Scientist: The target is the ABM domain-containing protein from Mycoplasmopsis, and the binder is a nanobody, numbered sequentially along its chain.
Target sequence: MIYAIFRKVKIKLESKSIFEKTVSLWIDEVKKEEYNLSFDGYWVNDNTFIFMERWSTLEKYKKFAKKEEVILQWKSLAKYFSEEIKTYEGNTIC
Starting binder sequence: QVQLQESGGGLVQPGGSLRLSCAASGSIFSLGFMGWYRQTPGNQRELVATIWGENVTAYADSLKGRFTISRENAENTVYLQMNSLKPEDTAIYYCKYRPSNAPKGGEDYWGQGTQVTVSS

Predicted structure:
Amino acid sequence: MIYAIFRKVKIKLESKSIFEKTVSLWIDEVKKEEYNLSFDGYWVNDNTFIFMERWSTLEKYKKFAKKEEVILQWKSLAKYFSEEIKTYEGNTIC
Amino acid sequence: QVQLQESGGGLVQPGGSLRLSCAASGSIFSLGFMGWYRQTPGNQRELVATIWGENVTAYADSLKGRFTISRENAENTVYLQMNSLKPEDTAIYYCKYRPSNAPKGGEDYWGQGTQVTVSS
């Protein structure tokens, strides 16, 4: 079993270009974490962006997620959101 | 291998300004994480500001816009401009770096620190 995280976010129209550049750098940095198995981001329409993360365990993800720089980076990204981010997470059954 | 050298600390009066530098040697830094942290005696290091890649910046809320992190065009030096300094800003300031080509699970690099003292 691994820990999976799915995030859906709406991006302000005027911020699309800067968000895409910013989030690409963030994704690249997170993928360097030892226990991150994958991290992908993609557009599903003009303003809706999806994050997909896979971590070895919930515990390893929690240790990463509570780091001050990680919290700060998500707050910085939130400036580009037009709506509250929607997150769904859990252990995989297979 | 990466080595970090901070400079620009010193004694300054309240309301004054300082500009800290973190010079890196080794691998190219055009894409990567840099951060400034500060530490007072008996306390853990606290995050001040981060820069990802060339210009993606973020700041701790407690700074209230007084500090600015930036990167030189040559990509080897990151700066922290500190304005409107207060006595509570007195600390040792460290830079931290994770190279863009770091191996998965690799450790961060830290500078040796530079002292900032704000007192009249």
């Amino acid at each position: 079993m691994i820990y999976a995280i799915f995030r859906k976010v709406k991006i302000k129209l005027e911020s699309k270009s800067i968000f895409e550049k910013t989030v690409s750098l963030w994704i690249d940095e997170v993928k360097k974490e030892e226990y991150n198995l994958s991290f992908d981001g993609y557009w599903v329409n003009d303003n809706t962006f999806i994050f997909m993360e896979r971590w070895s365990t919930l515990e390893k993800y929690k240790k990463f997620a509570k780091k001050e720089e990680v919290i700060l980076q998500w707050k910085s990204l939130a400036k580009y959101f037009s709506e509250e981010i929607k997150t769904y997470e859990g252990n995989t059954i297979c | 291998q990466v080595q970090l050298q901070e400079s620009g600390g010193g004694l300054v009066q309240p309301g004054g300004s300082l500009r800290l530098s973190c010079a890196a040697s080794g691998s190219i830094f055009s894409l990567g994480f840099m951060g400034w942290y500060r530490q007072t005696p008996g306390n853990q290091r606290e995050l001040v500001a981060t820069i990802w890649g060339e210009n993606v910046t973020a700041y701790a809320d407690s700074l209230k816009g007084r500090f600015t992190i930036s990167r030189e065009n040559a990509e080897n030096t990151v700066y922290l401009q500190m304005n409107s300094l207060k006595p509570e800003d007195t600390a040792i300031y460290y830079c931290k770096y994770r190279p863009s080509n770091a191996p998965k699970g690799g450790e961060d690099y830290w500078g040796q620190g530079t002292q900032v003292t704000v007192s009249s």
What does the site look like?

Colleague: Every structure and every binding outcome we discuss is computed, not measured. The modelled site lies mostly on two target helices. T22, L25, W26, E29 and K32 come from one; F64, E68, E69, V70, L72, Q73, S76 and K79 from the other. Loop residues E33, E34 and K67 sit at the edge. So there is a greasy strip with acids around it. In the starting model, the binder's W52, V56 and A58 in CDR2 lie along the strip, while K96, R98 and K104 in CDR3 face the acids.

Scientist: Start with K104H in CDR3. How does that mutant do?

Colleague: Predicted binding is weaker, so the starting design remains the incumbent. K104's side chain H-bonds to the backbone of the target's K31, E33 and N36 and lies against K32, E33 and E34. H104 has no reliably modelled position. Histidine is shorter and mostly uncharged, which probably suits this acidic edge less well than lysine.

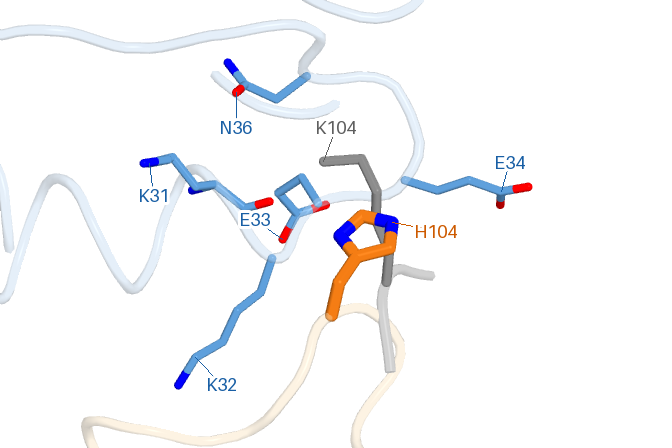
K104H in close-up, with the old side chain in gray, the new one in orange and the target's K31, K32, E33, E34 and N36 in blue. In every panel, a dashed line is a polar contact in that particular model; the text goes by what most predictions agree on, which may be fewer bonds.

Scientist: Next, F33P in CDR1 together with V56L in CDR2?

Colleague: Stronger predicted binding, and both edits carry forward. F33 rests on the target's E69, whereas P33 rests on E29. V56 touches T22 and L25; L56 reaches T22, Q73 and S76, and its backbone H-bonds to Q73. The binder's T50 and W52 also gain contacts with E69, though L47 loses a backbone H-bond to E68. Leucine's extra greasy reach may help, but the edits come as a pair, so neither earns the credit alone.

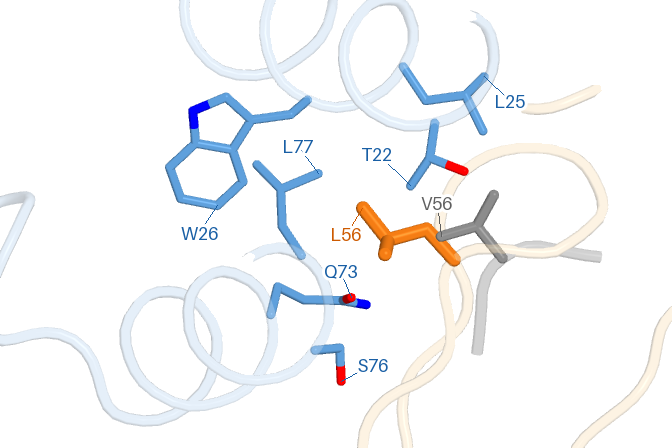
V56L in close-up, with the target's T22, L25, W26, Q73, S76 and L77.

Scientist: What about L56T plus A58H, both in CDR2?

Colleague: This mutant is predicted to bind much more weakly, and the incumbent stays. L56 has the contacts just described, and A58 sits against the target's L72 and Q73. Neither T56 nor H58 can be placed with confidence. Threonine offers less greasy surface and histidine is much bulkier than alanine, so either could plausibly hurt; the pair doesn't say which does.

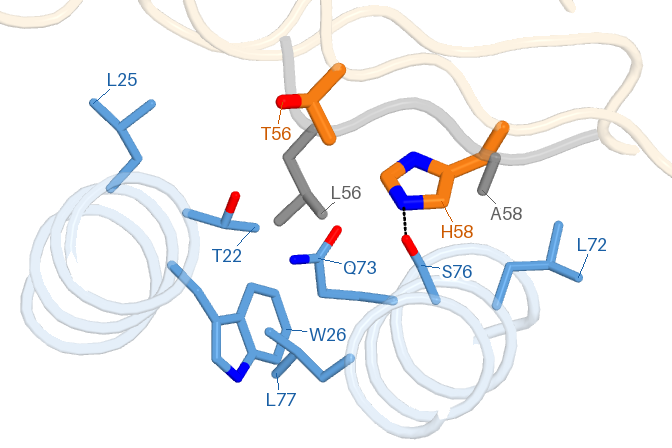
L56T and A58H in close-up, with the target's T22, L25, W26, L72, Q73, S76 and L77.

Scientist: P103R, in CDR3?

Colleague: Much stronger predicted binding, from a single edit, so R103 joins the incumbent. P103 only grazes the target's K32; R103 comes near E34. The likely reason is charge, a positive side chain beside an acid. The whole binder also shifts: W52 now reaches F64 and V70, and L56 reaches L25. In exchange, P33 leaves E29, and the H-bonds from T50 to Q73 and from W52 to E69 disappear.

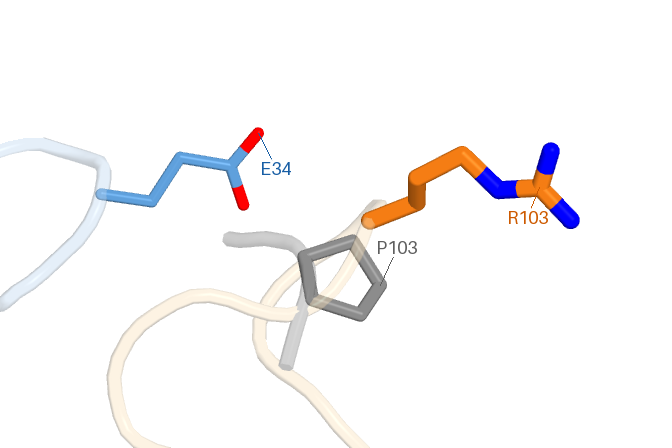
P103R in close-up, with the old binder laid onto the new pose and the target's E34 shown.

Scientist: Then N55Y with T57L, again in CDR2?

Colleague: Predicted binding drops a long way, and the incumbent is unchanged. Y55 makes the same slight contact with the target's L25 as N55 did. T57 lightly meets Q73 and S76, while L57's backbone H-bonds to S76. The larger change is in the pose: W52 loses F64 and V70, L56 loses L25, and the contacts given up with P103R return. Two bulkier side chains may not fit the better placement, though their effects can't be separated.

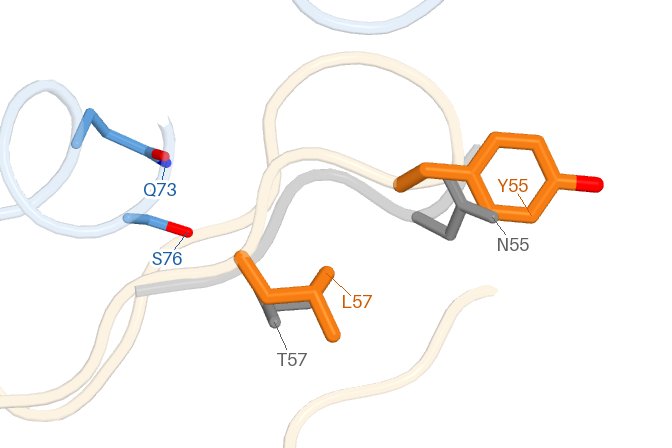
N55Y and T57L in close-up, with the old binder laid onto the new pose and the target's Q73 and S76 shown.

Scientist: And N55R plus L56V?

Colleague: Again much weaker by prediction, so neither edit is kept. N55 lightly touches the target's L25. R55 packs there too, but lies near K21, another positive charge. V56 still covers L25, W26 and Q73 as L56 does, yet its backbone H-bond to Q73 is gone. Repulsion from K21 is a reasonable suspect, with valine's smaller size another; the pair leaves that open.

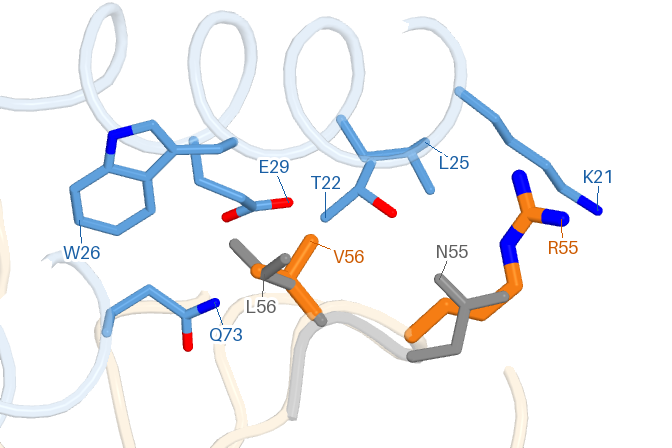
N55R and L56V in close-up, with the target's K21, T22, L25, W26, E29 and Q73.

Scientist: L31G, in CDR1?

Colleague: Weaker predicted binding; L31 stays. Its side chain makes slight contact with the target's E29 and K32, and G31 makes no lasting contact at all. Glycine has no side chain to offer, so even a modest contact seems worth having here.

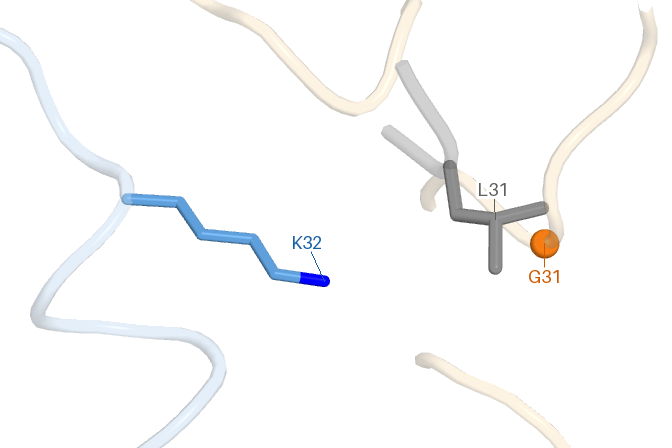
L31G in close-up, with the target's K32.

Scientist: M34V, also in CDR1?

Colleague: Predicted binding is much weaker, and the incumbent holds. Neither M34 nor V34 steadily touches the target, so direct contact can't explain it. The pose does move: T50 loses E69, and W52 loses E29 and F64 while picking up T22. Valine is smaller and differently shaped, so it may support the binder's own loops less well.

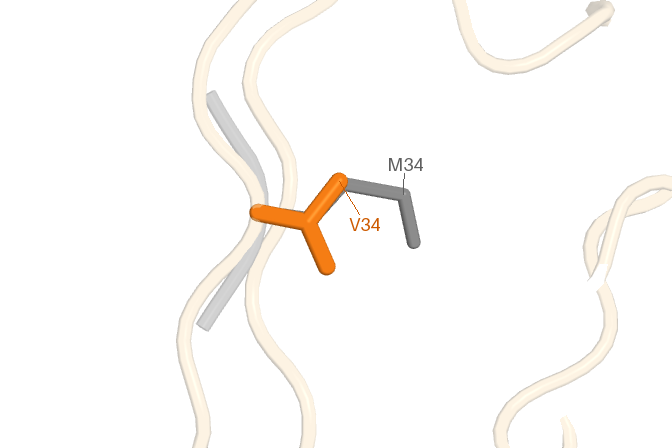
M34V in close-up, with the old binder laid onto the new pose and no target residue close enough to be drawn.

Scientist: A58E, in CDR2?

Colleague: A large predicted loss from one edit, so A58 remains. Alanine fits against the target's L72 and Q73, while E58 finds no dependable position. A longer, negatively charged side chain is probably a poor match for greasy L72.

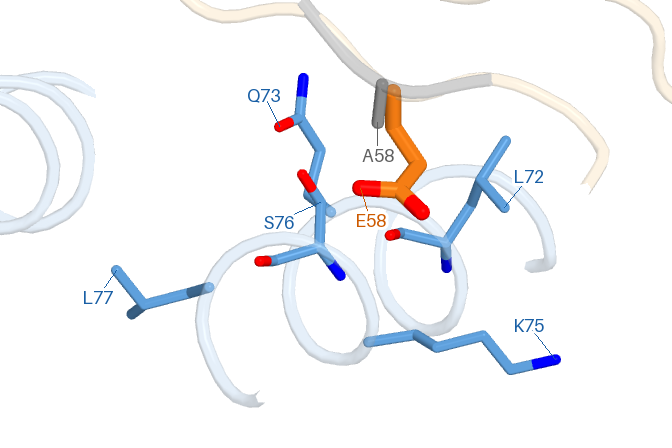
A58E in close-up, with the mutant laid onto the earlier design's pose and the target's L72, Q73, K75, S76 and L77 shown.

Scientist: G53H together with L56K?

Colleague: Much weaker predicted binding; the incumbent keeps both its residues. G53 just reaches the target's E29, and L56 packs against L25, W26 and Q73 with a backbone H-bond to Q73. The model is unsure where H53 and K56 go. Lysine's charge is likely unwelcome beside L25 and W26, but G53H could share the blame.

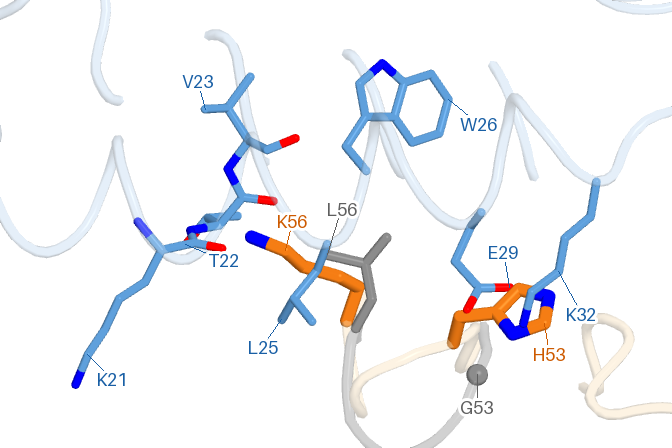
G53H and L56K in close-up, with the mutant laid onto the earlier design's pose and the target's T22, L25, W26, E29 and K32 among the residues shown.

Scientist: A58I in CDR2 with A102P in CDR3?

Colleague: The prediction is far weaker binding, so both alanines stay. Contacts at the edited positions actually grow: I58 adds the target's E69 to L72 and Q73, and P102 packs on E34, which A102 merely brushes. Nearby, though, L47 loses L72, and both W52 and L56 lose Q73. Isoleucine's bulk may crowd those neighbors, although A102P isn't tested separately.

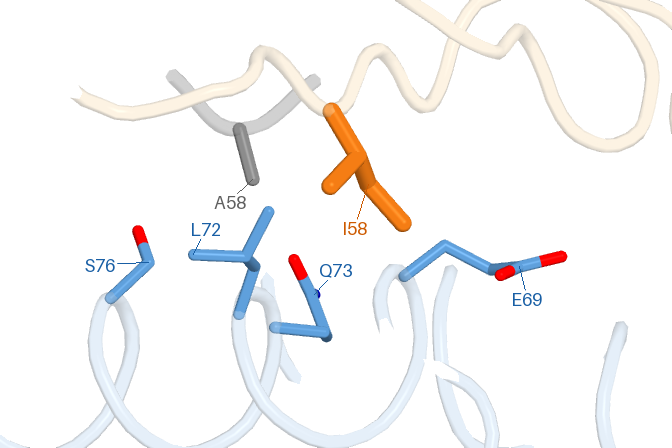
A58I in close-up, with the target's E69, L72, Q73 and S76.

Scientist: G53L plus L56F?

Colleague: Predicted binding is much weaker, and the incumbent is unchanged. The edits replace G53's light touch on the target's E29 and L56's packing on L25, W26 and Q73, and neither new side chain settles into a trustworthy position. Both are larger than what they replace, so a shortage of room is plausible. Which one matters more is unknown.

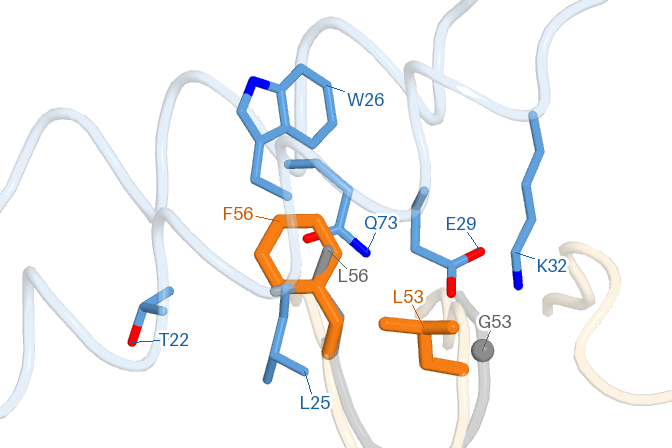
G53L and L56F in close-up, with the mutant laid onto the earlier design's pose and the target's T22, L25, W26, E29, K32 and Q73 shown.

Scientist: W52H, in CDR2?

Colleague: Much weaker, by prediction, and W52 stays. The tryptophan spans the target's W26, E29, F64, E69, V70 and Q73, while H52 can't be placed reliably. Histidine is smaller and more polar, so it probably can't cover the same greasy surface.

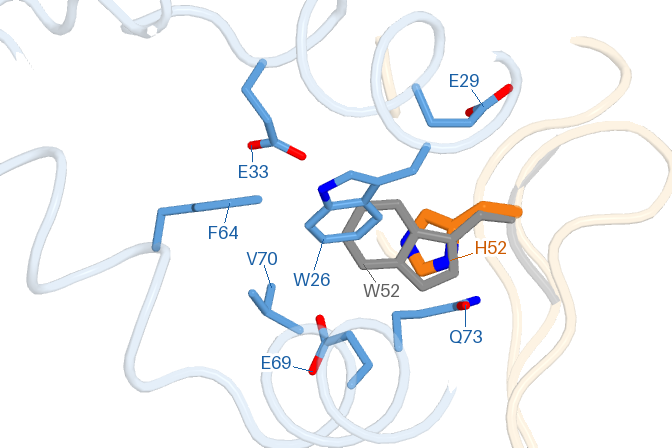
W52H in close-up, with the mutant laid onto the earlier design's pose and the target's W26, E29, E33, F64, E69, V70 and Q73 shown.

Scientist: N101D and E107D, both in CDR3?

Colleague: Predicted binding is stronger, and both edits enter the incumbent. The contacts don't explain why. N101 lightly touches the target's K32 and E34, whereas D101 sits near E34 with the same negative charge, which should be unfavorable. Position 107 makes no steady contact before or after. The gain belongs to the pair.

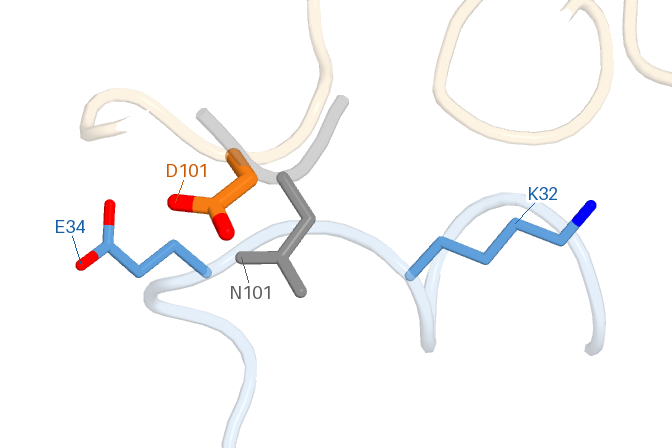
N101D in close-up, with the target's K32 and E34.

Scientist: M34V with G106R, in CDR1 and CDR3?

Colleague: Far weaker predicted binding, so the incumbent stands. Neither position steadily touches the target, before or after. Elsewhere, P33 and R98 lose their contacts with E69, and T57 loses its backbone H-bond to Q73; Y37 gains an H-bond to E69. M34V alone already brings a large predicted loss, so it is probably harmful here too. G106R's share is unclear.

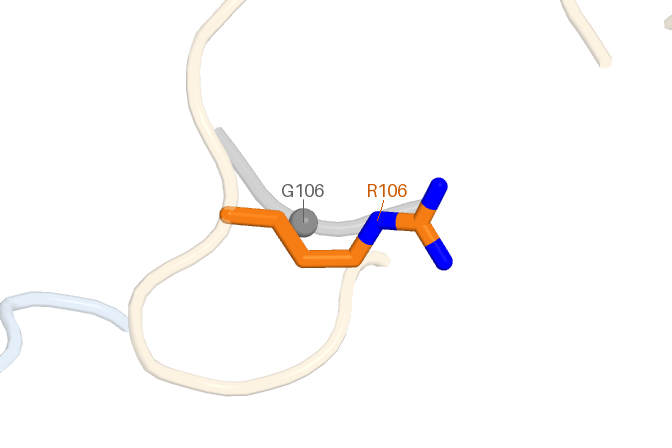
G106R in close-up, with the old binder laid onto the new pose and no target residue close enough to be drawn.

Scientist: P33F in CDR1 plus Y59D in CDR2?

Colleague: Weaker predicted binding, and neither edit is kept. F33 packs on the target's E69, just as P33 does, and D59 touches L72 as slightly as Y59. What goes missing is T57's backbone H-bond to Q73 and S100's backbone pairing with E34. A charge beside L72 may be unhelpful, but the pair can't be split.

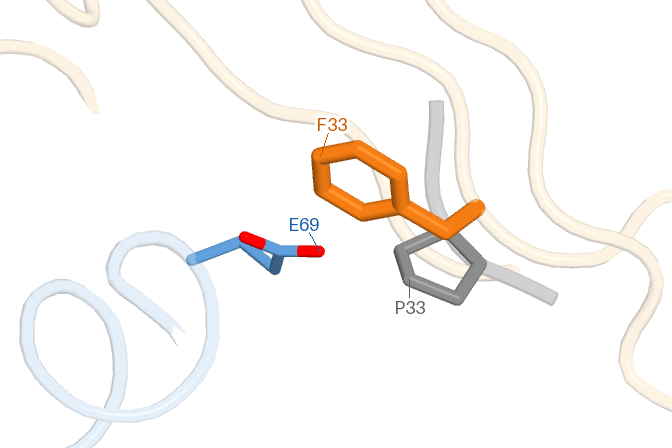
P33F in close-up, with the target's E69.

Scientist: So which design is best overall?

Colleague: The incumbent carrying F33P, V56L, N101D, P103R and E107D, with much stronger predicted binding than the starting design.
Best design sequence: QVQLQESGGGLVQPGGSLRLSCAASGSIFSLGPMGWYRQTPGNQRELVATIWGENLTAYADSLKGRFTISRENAENTVYLQMNSLKPEDTAIYYCKYRPSDARKGGDDYWGQGTQVTVSS

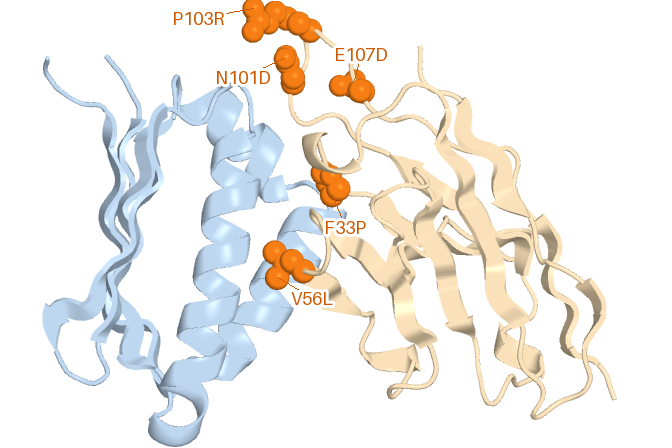
The whole final complex, with the target in pale blue, the binder in pale orange and the side chains that differ from the start as orange spheres.

Scientist: What does this target want from a binder?

Colleague: The predictions favor a greasy CDR2 flanked by a basic CDR3. Position 52 wants a broad aromatic: tryptophan covers W26, F64 and V70, and histidine alone costs a lot. Position 56 seems to want leucine, since threonine, valine, lysine and phenylalanine all appear in much weaker mutants, though always with a second edit. Position 58 wants something small beside L72; glutamate alone does badly, as do the pairs containing histidine or isoleucine.

In CDR3, arginine at 103 is the clearest gain, and it forms a salt bridge with E34 in the final model. K96 and R98 make salt bridges with the target's acids and are worth keeping, though no mutant tests them. Lysine beats histidine at 104 in the starting design. Aspartate at 101 is no argument for more acid there, because its gain comes with E107D and is unexplained.

Away from the main contacts, keep M34 and L31. Proline at 33 looks favorable, but only from paired edits. Avoid charge or extra bulk along the greasy strip, and be wary of positive charge near K21. Whether any of these designs really binds is still unknown.